Nanobody variants against an anti-sigma factor antagonist from Actinomycetota

Target sequence: MRGNPSPLNIVESRERTRTRVQLQGELDIATVPAVAERLHRLRDRHENVVLDLDELDFIDVRGMRLVLAAADDARRDGWSLAVTRGSRAVRLLLEILGIDDHLPHDGRIP

Starting nanobody, numbered sequentially like the target: QVQLQESGGGLVQAGGSLRLSCAASGITFKDSVLAWYRQTPGKQRERIAIILSDVKPLYVDSVKGRFTISRDDAKNTMYLQMNSLIPEDTAVYYCNLVTFADRSYTQFWGRGTQVTVSS

Structure prediction before any mutation:
Amino acid sequence: MRGNPSPLNIVESRERTRTRVQLQGELDIATVPAVAERLHRLRDRHENVVLDLDELDFIDVRGMRLVLAAADDARRDGWSLAVTRGSRAVRLLLEILGIDDHLPHDGRIP
Amino acid sequence: QVQLQESGGGLVQAGGSLRLSCAASGITFKDSVLAWYRQTPGKQRERIAIILSDVKPLYVDSVKGRFTISRDDAKNTMYLQMNSLIPEDTAVYYCNLVTFADRSYTQFWGRGTQVTVSS
């Protein structure tokens, strides 16, 4: 797919012990680089991050690859990252791929 | 039209090795998710290994350390190296491909190849 990205809005908010990064719109080849850059900066600043996938309208395999890679990186390097169970689109892809158990799911912040 | 064709199955003694191949036509592996499943009579098909492009492959515990999934996108072929085989590995092995079109997910399956491990 070439150059006209679908809209993606990255909403960063501060919670009591974590920074929530909410993705709204479509996570695909066109929008993955912006999310990767944001997560990289938060990791470098040692932020405790919740990656909130609850408002994604669509995610493709490249978007899921980004999420899995971030989770694996956090596990290896001790970076605190949690991932919500996600929108219906996210949960459908996780079911098709059978990989839900490989994500560090969110312990909800009160 | 998409076709997936498994090969490399057969009869092998316990402790032996086999290498399965899955060749695709009518579709390229680029940006697709590839997996191997297996099924024994009377049981549901089980995904045993999955590989997304540049992400480390994932395996079920029963095959981890013994089986290795790999892909060669230039040859449009996926492989499963199976070492230290045990009789419990006896099954029909299926190639699976998941791809995207028009914001939907499509799965394709091979016809399967029999692996029989004798004691």

All structures and outcomes here were computed by structure prediction, and none was measured in an experiment.

(1) L52T changed the binder's CDR2 residue Leu52, which lay against target Val61 and Leu68. The variant ranked lower than its parent, the starting design, and could not be placed reliably on the target. Threonine, shorter and more polar, probably covered this hydrophobic patch less well.

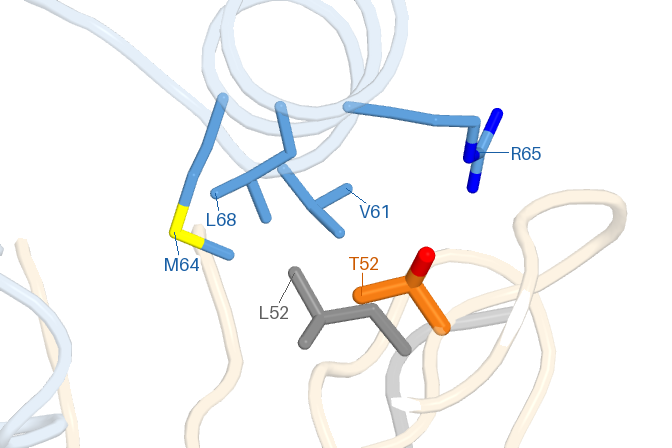
L52T near target Val61, Met64, Arg65 and Leu68, with the old side chain gray, the new one orange and target residues blue. Here and below, any dashes link polar atoms that lie close in one sampled model; the discussion ignores those that don't recur across predictions.

(2) D31Y/L58V/Y105N altered all three binder loops. In CDR1, Asp31 had formed a salt bridge with target Arg62; in CDR2, Leu58 had touched target Ile99 and His102. In CDR3, Tyr105 had hydrogen-bonded to the target's Ile59 backbone and packed against its Leu92, Leu93 and Ile96. The variant came out behind in the prediction, with its position uncertain. Losing either the charge pair or nonpolar bulk could have been responsible.

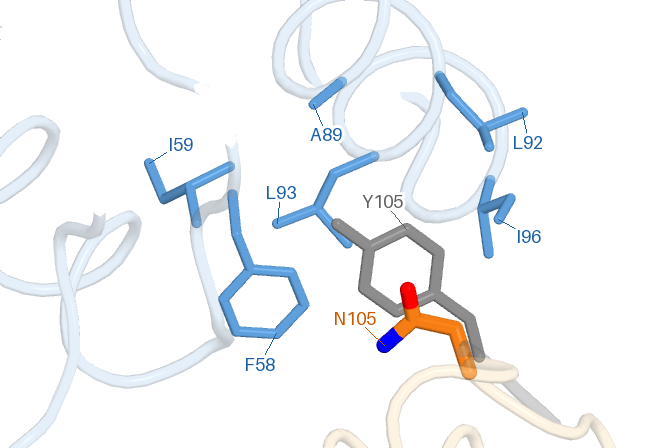
Y105N laid onto the earlier design's pose, near target Ile59, Leu92, Leu93 and Ile96.

(3) L58I/F100Y/Y105T replaced the binder's Leu58 and Tyr105 again, together with CDR3 Phe100, which rested on target Asp60, Val61 and Leu93. It ranked worse, and no dependable binding mode emerged. Threonine could hardly match tyrosine's reach across the target's hydrophobic residues, although the other substitutions may also have contributed.

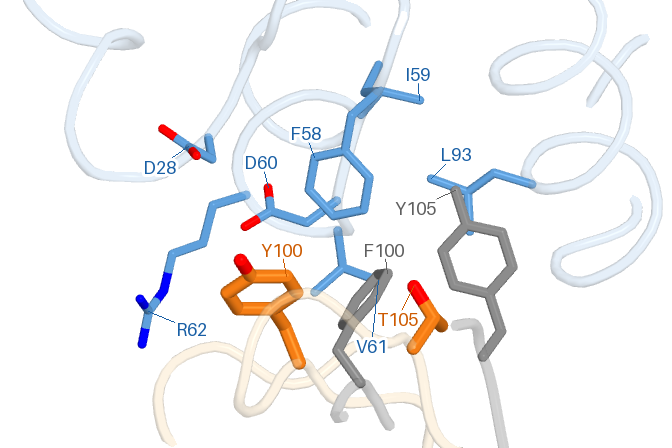
F100Y and Y105T near target Ile59, Asp60, Val61 and Leu93.

(4) V33M lengthened a CDR1 side chain that touched target Val61 and Leu97. The prediction ranked it lower and left the complex poorly defined. Since both residues are nonpolar, shape was the likelier problem: a long, flexible methionine may not have fitted the space held by a compact valine.

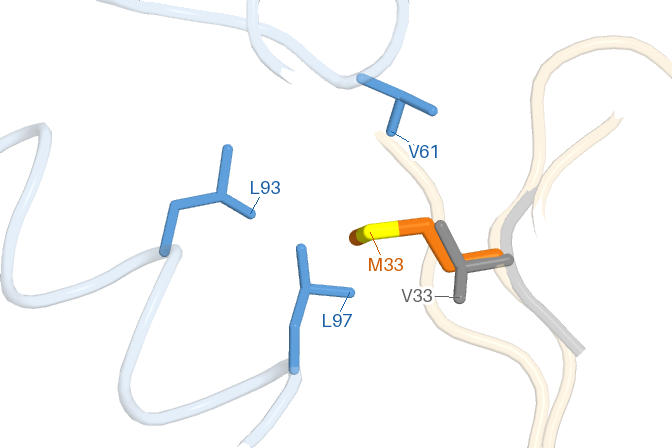
V33M near target Val61, Leu93 and Leu97.

(5) D31L/F100Y/Y105E changed the binder's partner for target Arg62 and its two aromatic rings beside target Leu93. This combination came out behind, without a trustworthy model of the interface. Leucine could not form a salt bridge, and glutamate would have brought charge to a nonpolar surface; either was a plausible cost.

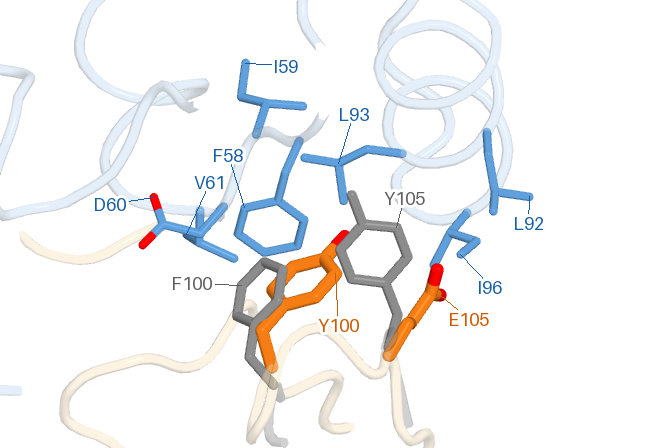
F100Y and Y105E laid onto the earlier design's pose, near target Asp60, Val61, Leu93 and Ile96.

(6) D31K/F100R/Y105W revisited the same binder positions, which faced target Arg62, Val61 and Ile96, respectively. The variant ranked worse, and its docking was uncertain. Lysine may have repelled target Arg62, while arginine and the larger tryptophan may have fitted poorly where the original rings sat.

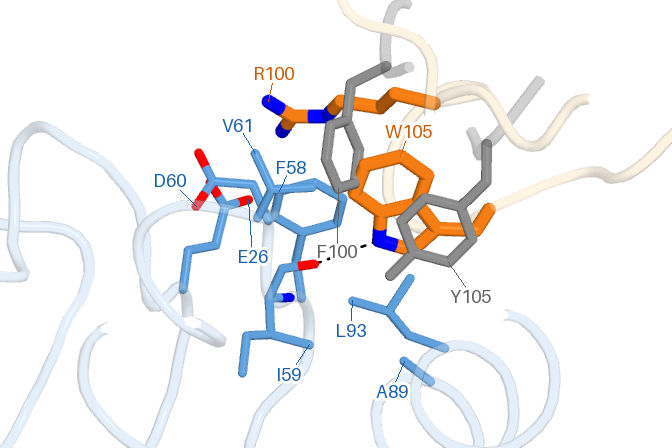
Y105W and F100R near target Phe58, Asp60, Val61 and Leu93.

(7) K30N/D31L/F100Y neutralized two CDR1 residues near target Arg62, the like-charged Lys30 and the salt-bridging Asp31, and added a hydroxyl to the ring on target Val61. The result was a lower rank and no reliable placement. Any relief of repulsion was apparently outweighed by the lost salt bridge, the added hydroxyl or both.

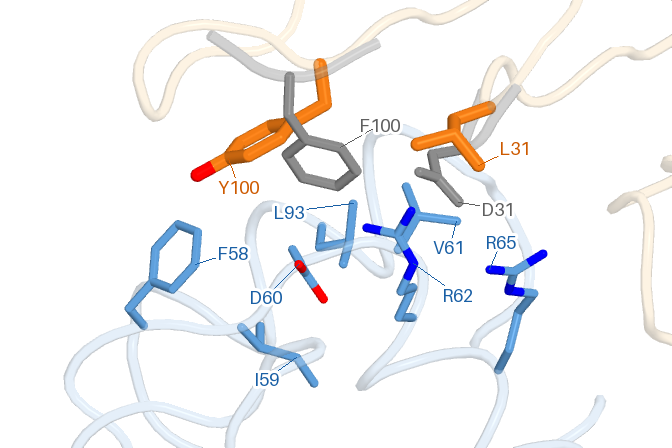
F100Y and D31L near target Asp60, Val61, Arg62 and Arg65.

(8) L58I/F100Y/Y105M changed the binder's contacts with target Ile99 and His102 and with the surface around target Leu93. It came out behind the parent, with the binding mode unresolved. Keeping these side chains largely hydrophobic was not enough, suggesting that shape or Tyr105's hydrogen bond mattered. F100Y was never tested alone, so its share remained unknown.

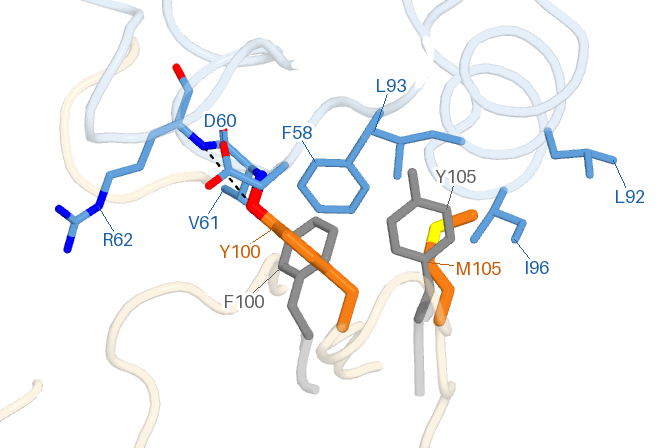
F100Y and Y105M near target Val61, Leu92, Leu93 and Ile96.

(9) L58I/R103G/Y105F reshaped the binder's contact with target Ile99, removed the hydroxyl from binder Tyr105 and replaced CDR3 Arg103, which paired with target Glu26 and lay on target Phe58. The variant ranked lower and could not be positioned with confidence. Glycine would have surrendered both arginine contacts and perhaps loosened the loop, but its effect was not isolated.

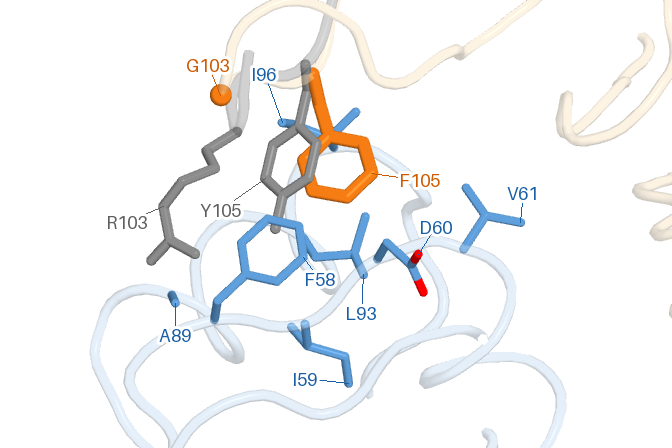
Y105F and R103G near target Phe58, Ile59, Leu93 and Ile96.

(10) S53L/K56R/L58F was confined to CDR2, where Ser53 only grazed target Arg65, Lys56 had no stable partner, and Leu58 touched target Ile99 and His102. It ranked far higher and became the parent. Leu53 packed on target Val61, Arg62 and Arg65, and Arg56 formed a salt bridge with target Asp72 despite the nearby positive charge of target Arg75. The binder's Phe58 kept the leucine's contacts and added target Leu68. Binder Leu52 also reached target Met64, and binder Val55 reached target Leu68. Broader coverage of this helix probably explained the gain, which belonged to the three substitutions jointly.

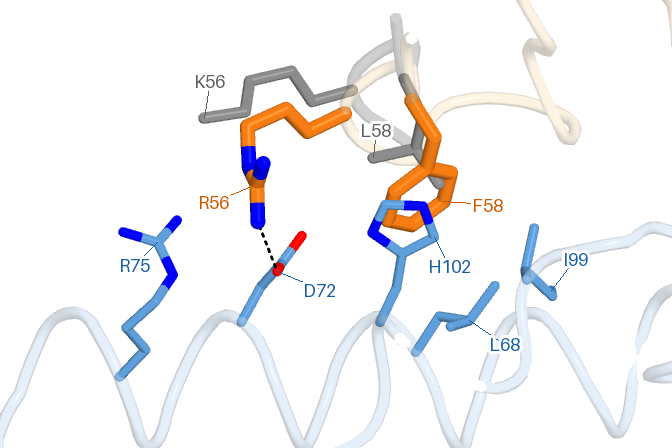
L58F and K56R near target Leu68, Asp72, Arg75, Ile99 and His102.

(11) F58Q/F100R/R103K replaced the binder's Phe58, on target Leu68, Ile99 and His102; its Phe100, now on target Asp60; and its Arg103, on target Glu26 and Phe58. The variant came out far behind. Gln58 hydrogen-bonded to target His102 but lost Leu68 and Ile99, and the recent contacts of binder Leu52 and Val55 disappeared. Arg100 paired with target Asp60, Lys103 kept the bridge to target Glu26, and both joined Tyr105 against target Phe58. The new polar contacts apparently did not repay the lost hydrophobic packing.

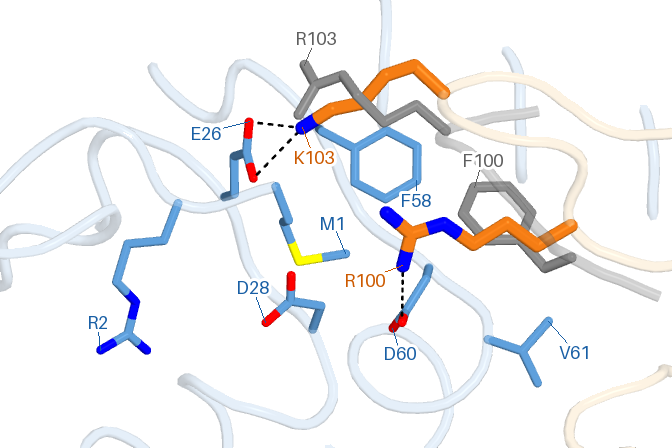
F100R and R103K near target Glu26, Phe58, Asp60 and Val61.

(12) D54E added one methylene group to the CDR2 aspartate that formed a salt bridge with target Arg65. The variant ranked worse. Glu54 retained the bridge, so the contacts did not explain the decline, though a more flexible side chain may have been harder to hold in place.

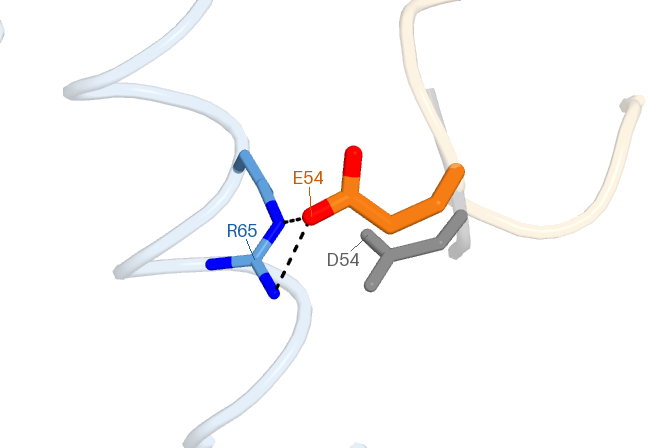
D54E beside target Arg65.

(13) D31Y/D54E/F58Y changed the binder's partners for target Arg62 and Arg65, and hydroxylated the ring lying on target Leu68, Ile99 and His102. It ranked far lower, with no dependable model of the complex. D54E had already been unfavorable alone; a lost salt bridge at binder position 31 or a poorly accommodated hydroxyl may have added to the cost.

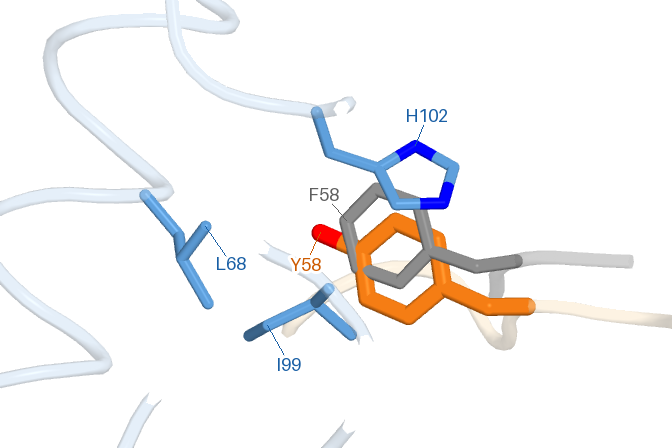
F58Y near target Leu68, Ile99 and His102.

(14) R56L replaced the binder arginine that paired with target Asp72 and sat near target Arg75. The prediction put it behind the parent. Leu56 found no lasting partner, and binder Val55 lost target Leu68. The salt bridge thus seemed worth more than relief from the neighboring like charge.

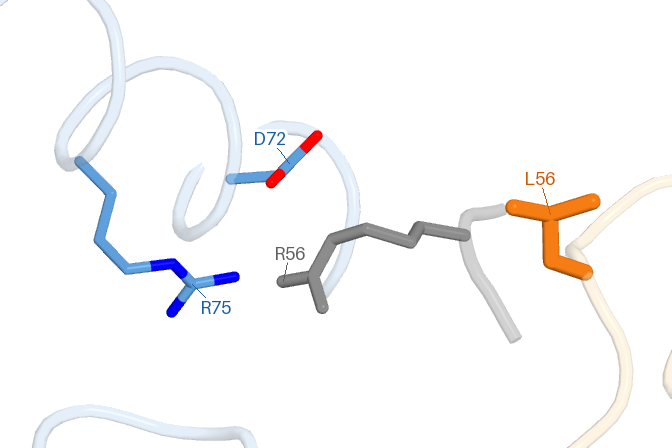
R56L near target Asp72 and Arg75.

(15) L53S/R56K/R103G restored two original CDR2 residues in place of Leu53, on target Val61, Arg62 and Arg65, and Arg56, paired with target Asp72. It also removed the binder side chain facing target Glu26 and Phe58. The variant ranked far worse, and its placement was unreliable. Binder Phe58 was evidently insufficient when packing and two salt bridges were put at risk together.

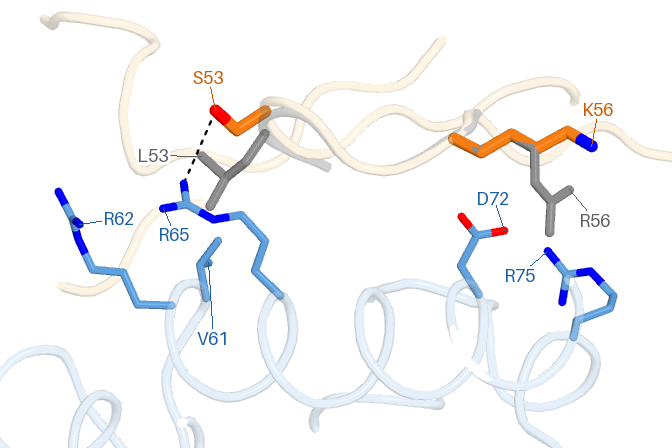
L53S and R56K near target Val61, Arg62, Arg65, Asp72 and Arg75.

(16) T99S removed a methyl group from a CDR3 residue with no consistent target contact. The variant ranked higher and was carried forward as the parent. Ser99 likewise stayed off the target, but binder Tyr105 gained contact with target Phe58, and binder Gln107 with target Ile96. The benefit was probably indirect, through a small adjustment of the loop.

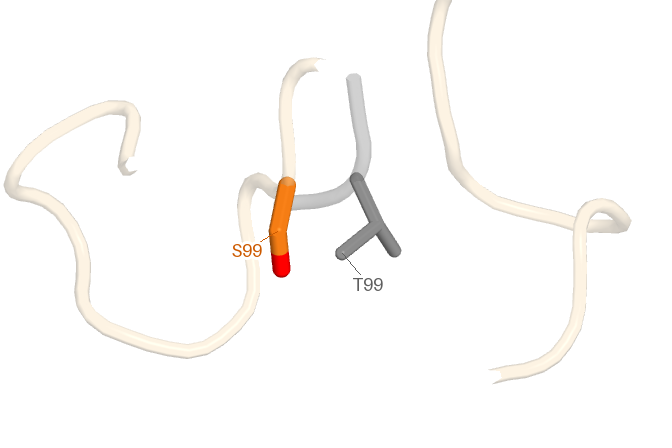
T99S, with no target residue close enough to be drawn.

(17) D54E was tested in the Ser99 parent, again replacing the binder's salt-bridge partner for target Arg65. It came out behind. This time Glu54 hardly reached the arginine. Because glutamate had also ranked lower with the bridge intact, the shorter aspartate seemed to suit the local geometry better.

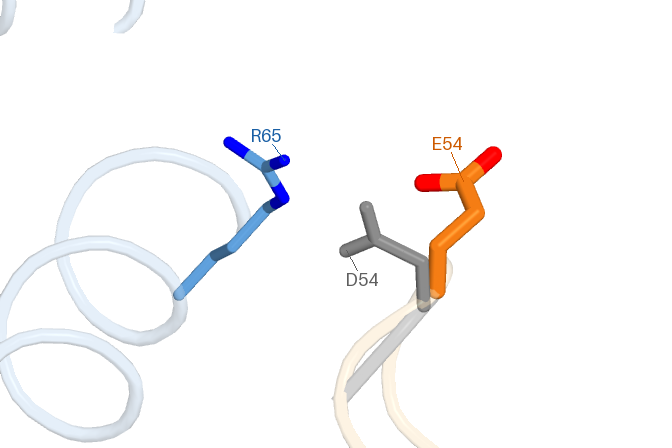
D54E in the Ser99 background, near target Arg65.

(18) S32G/D54E/Q107M changed CDR1 Ser32, which had no steady partner, along with the binder's Asp54, paired with target Arg65, and CDR3 Gln107, on target Ile96. The variant ranked far lower. Gly32 just brushed target Val61, and Glu54 both packed and paired with target Arg65. Met107 made no stable contact, and binder Val98 lost target Leu97. Weaker CDR3 packing may have compounded the cost of D54E.

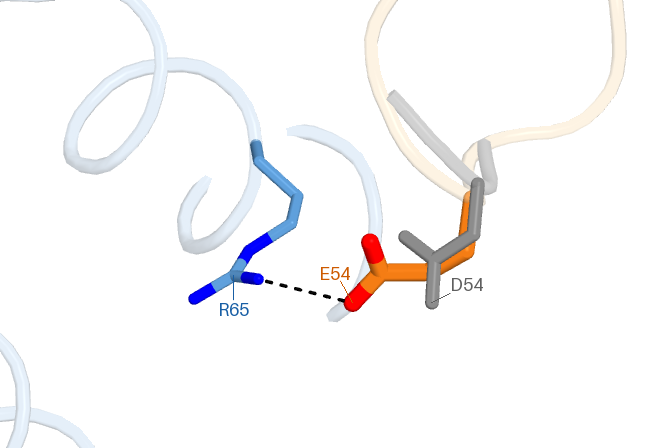
D54E beside target Arg65 in the S32G/D54E/Q107M variant.

(19) S32G/A101P/D102V altered one CDR1 and two CDR3 residues, none in steady contact with the target. It ranked better and replaced the parent. Gly32 grazed target Val61, while Pro101 and Val102 stayed clear. Elsewhere, binder Phe100 gained target Met64, and binder Arg103 added packing on target Glu26. Binder Ile50 exchanged target Leu97 and Ile99 for Gly98, while framework Arg47 lost its hydrogen bond to the target's Gly98 backbone. Proline may have stiffened CDR3, but these mixed contacts offered no clear explanation, and no substitution could be credited alone.

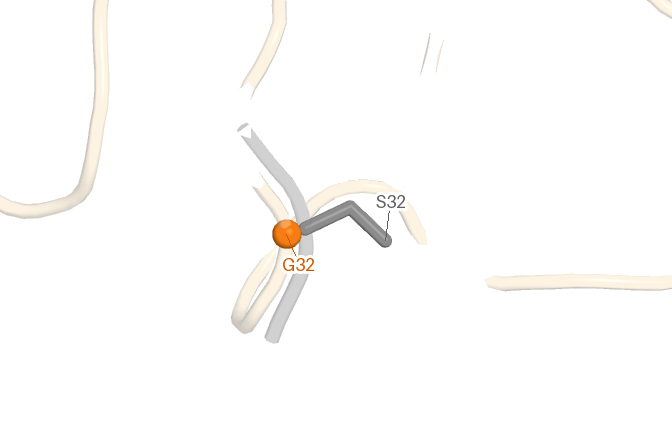
S32G, with no target residue close enough to be drawn.

The best design was variant 19, carrying S32G/S53L/K56R/L58F/T99S/A101P/D102V. It ranked far higher than the starting nanobody, and its interface was predicted with confidence.

Final sequence: QVQLQESGGGLVQAGGSLRLSCAASGITFKDGVLAWYRQTPGKQRERIAIILLDVRPFYVDSVKGRFTISRDDAKNTMYLQMNSLIPEDTAVYYCNLVSFPVRSYTQFWGRGTQVTVSS

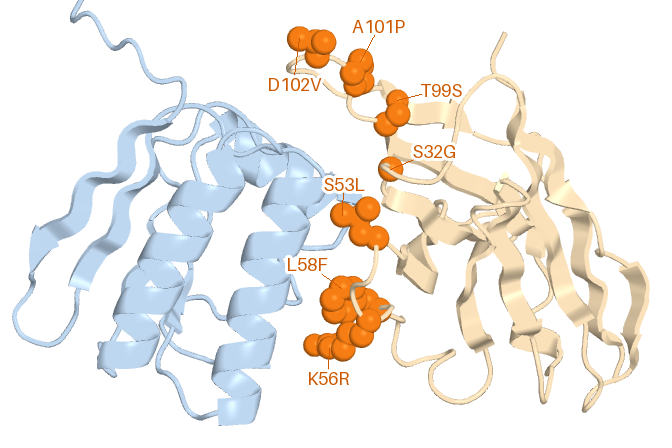
The final complex, with the target pale blue, the binder pale orange and side chains that differ from the start shown as orange spheres.

Overall, the predictions favored close nonpolar coverage of target Val61, Met64, Leu68, Leu93, Leu97 and Ile99. The binder supplied this with compact Val33, leucines at 52 and 53, aliphatic Ile50, Val55 and Val98, and aromatic Phe58, Phe100 and Tyr105. Framework Arg47 added hydrogen bonds to the target backbone at Ile96 and Leu97. Around this core, the preferred designs matched charges: binder Asp31 with target Arg62, Asp54 with target Arg65, Arg56 with target Asp72, and Arg103 with target Glu26. They also had serine at binder position 99 and, as a group, Gly32, Pro101 and Val102, which probably acted through loop shape.

The predictions disfavored threonine at binder position 52, methionine at 33, glutamate at 54 and leucine at 56, each tested alone. Variants that replaced binder Asp31, Phe58, Phe100, Arg103 or Tyr105 also ranked lower, though only combinations were tested. The modelled preference was to extend CDR2 packing along the target helix, keep the salt bridges, and avoid trading hydrophobic contacts for polar ones.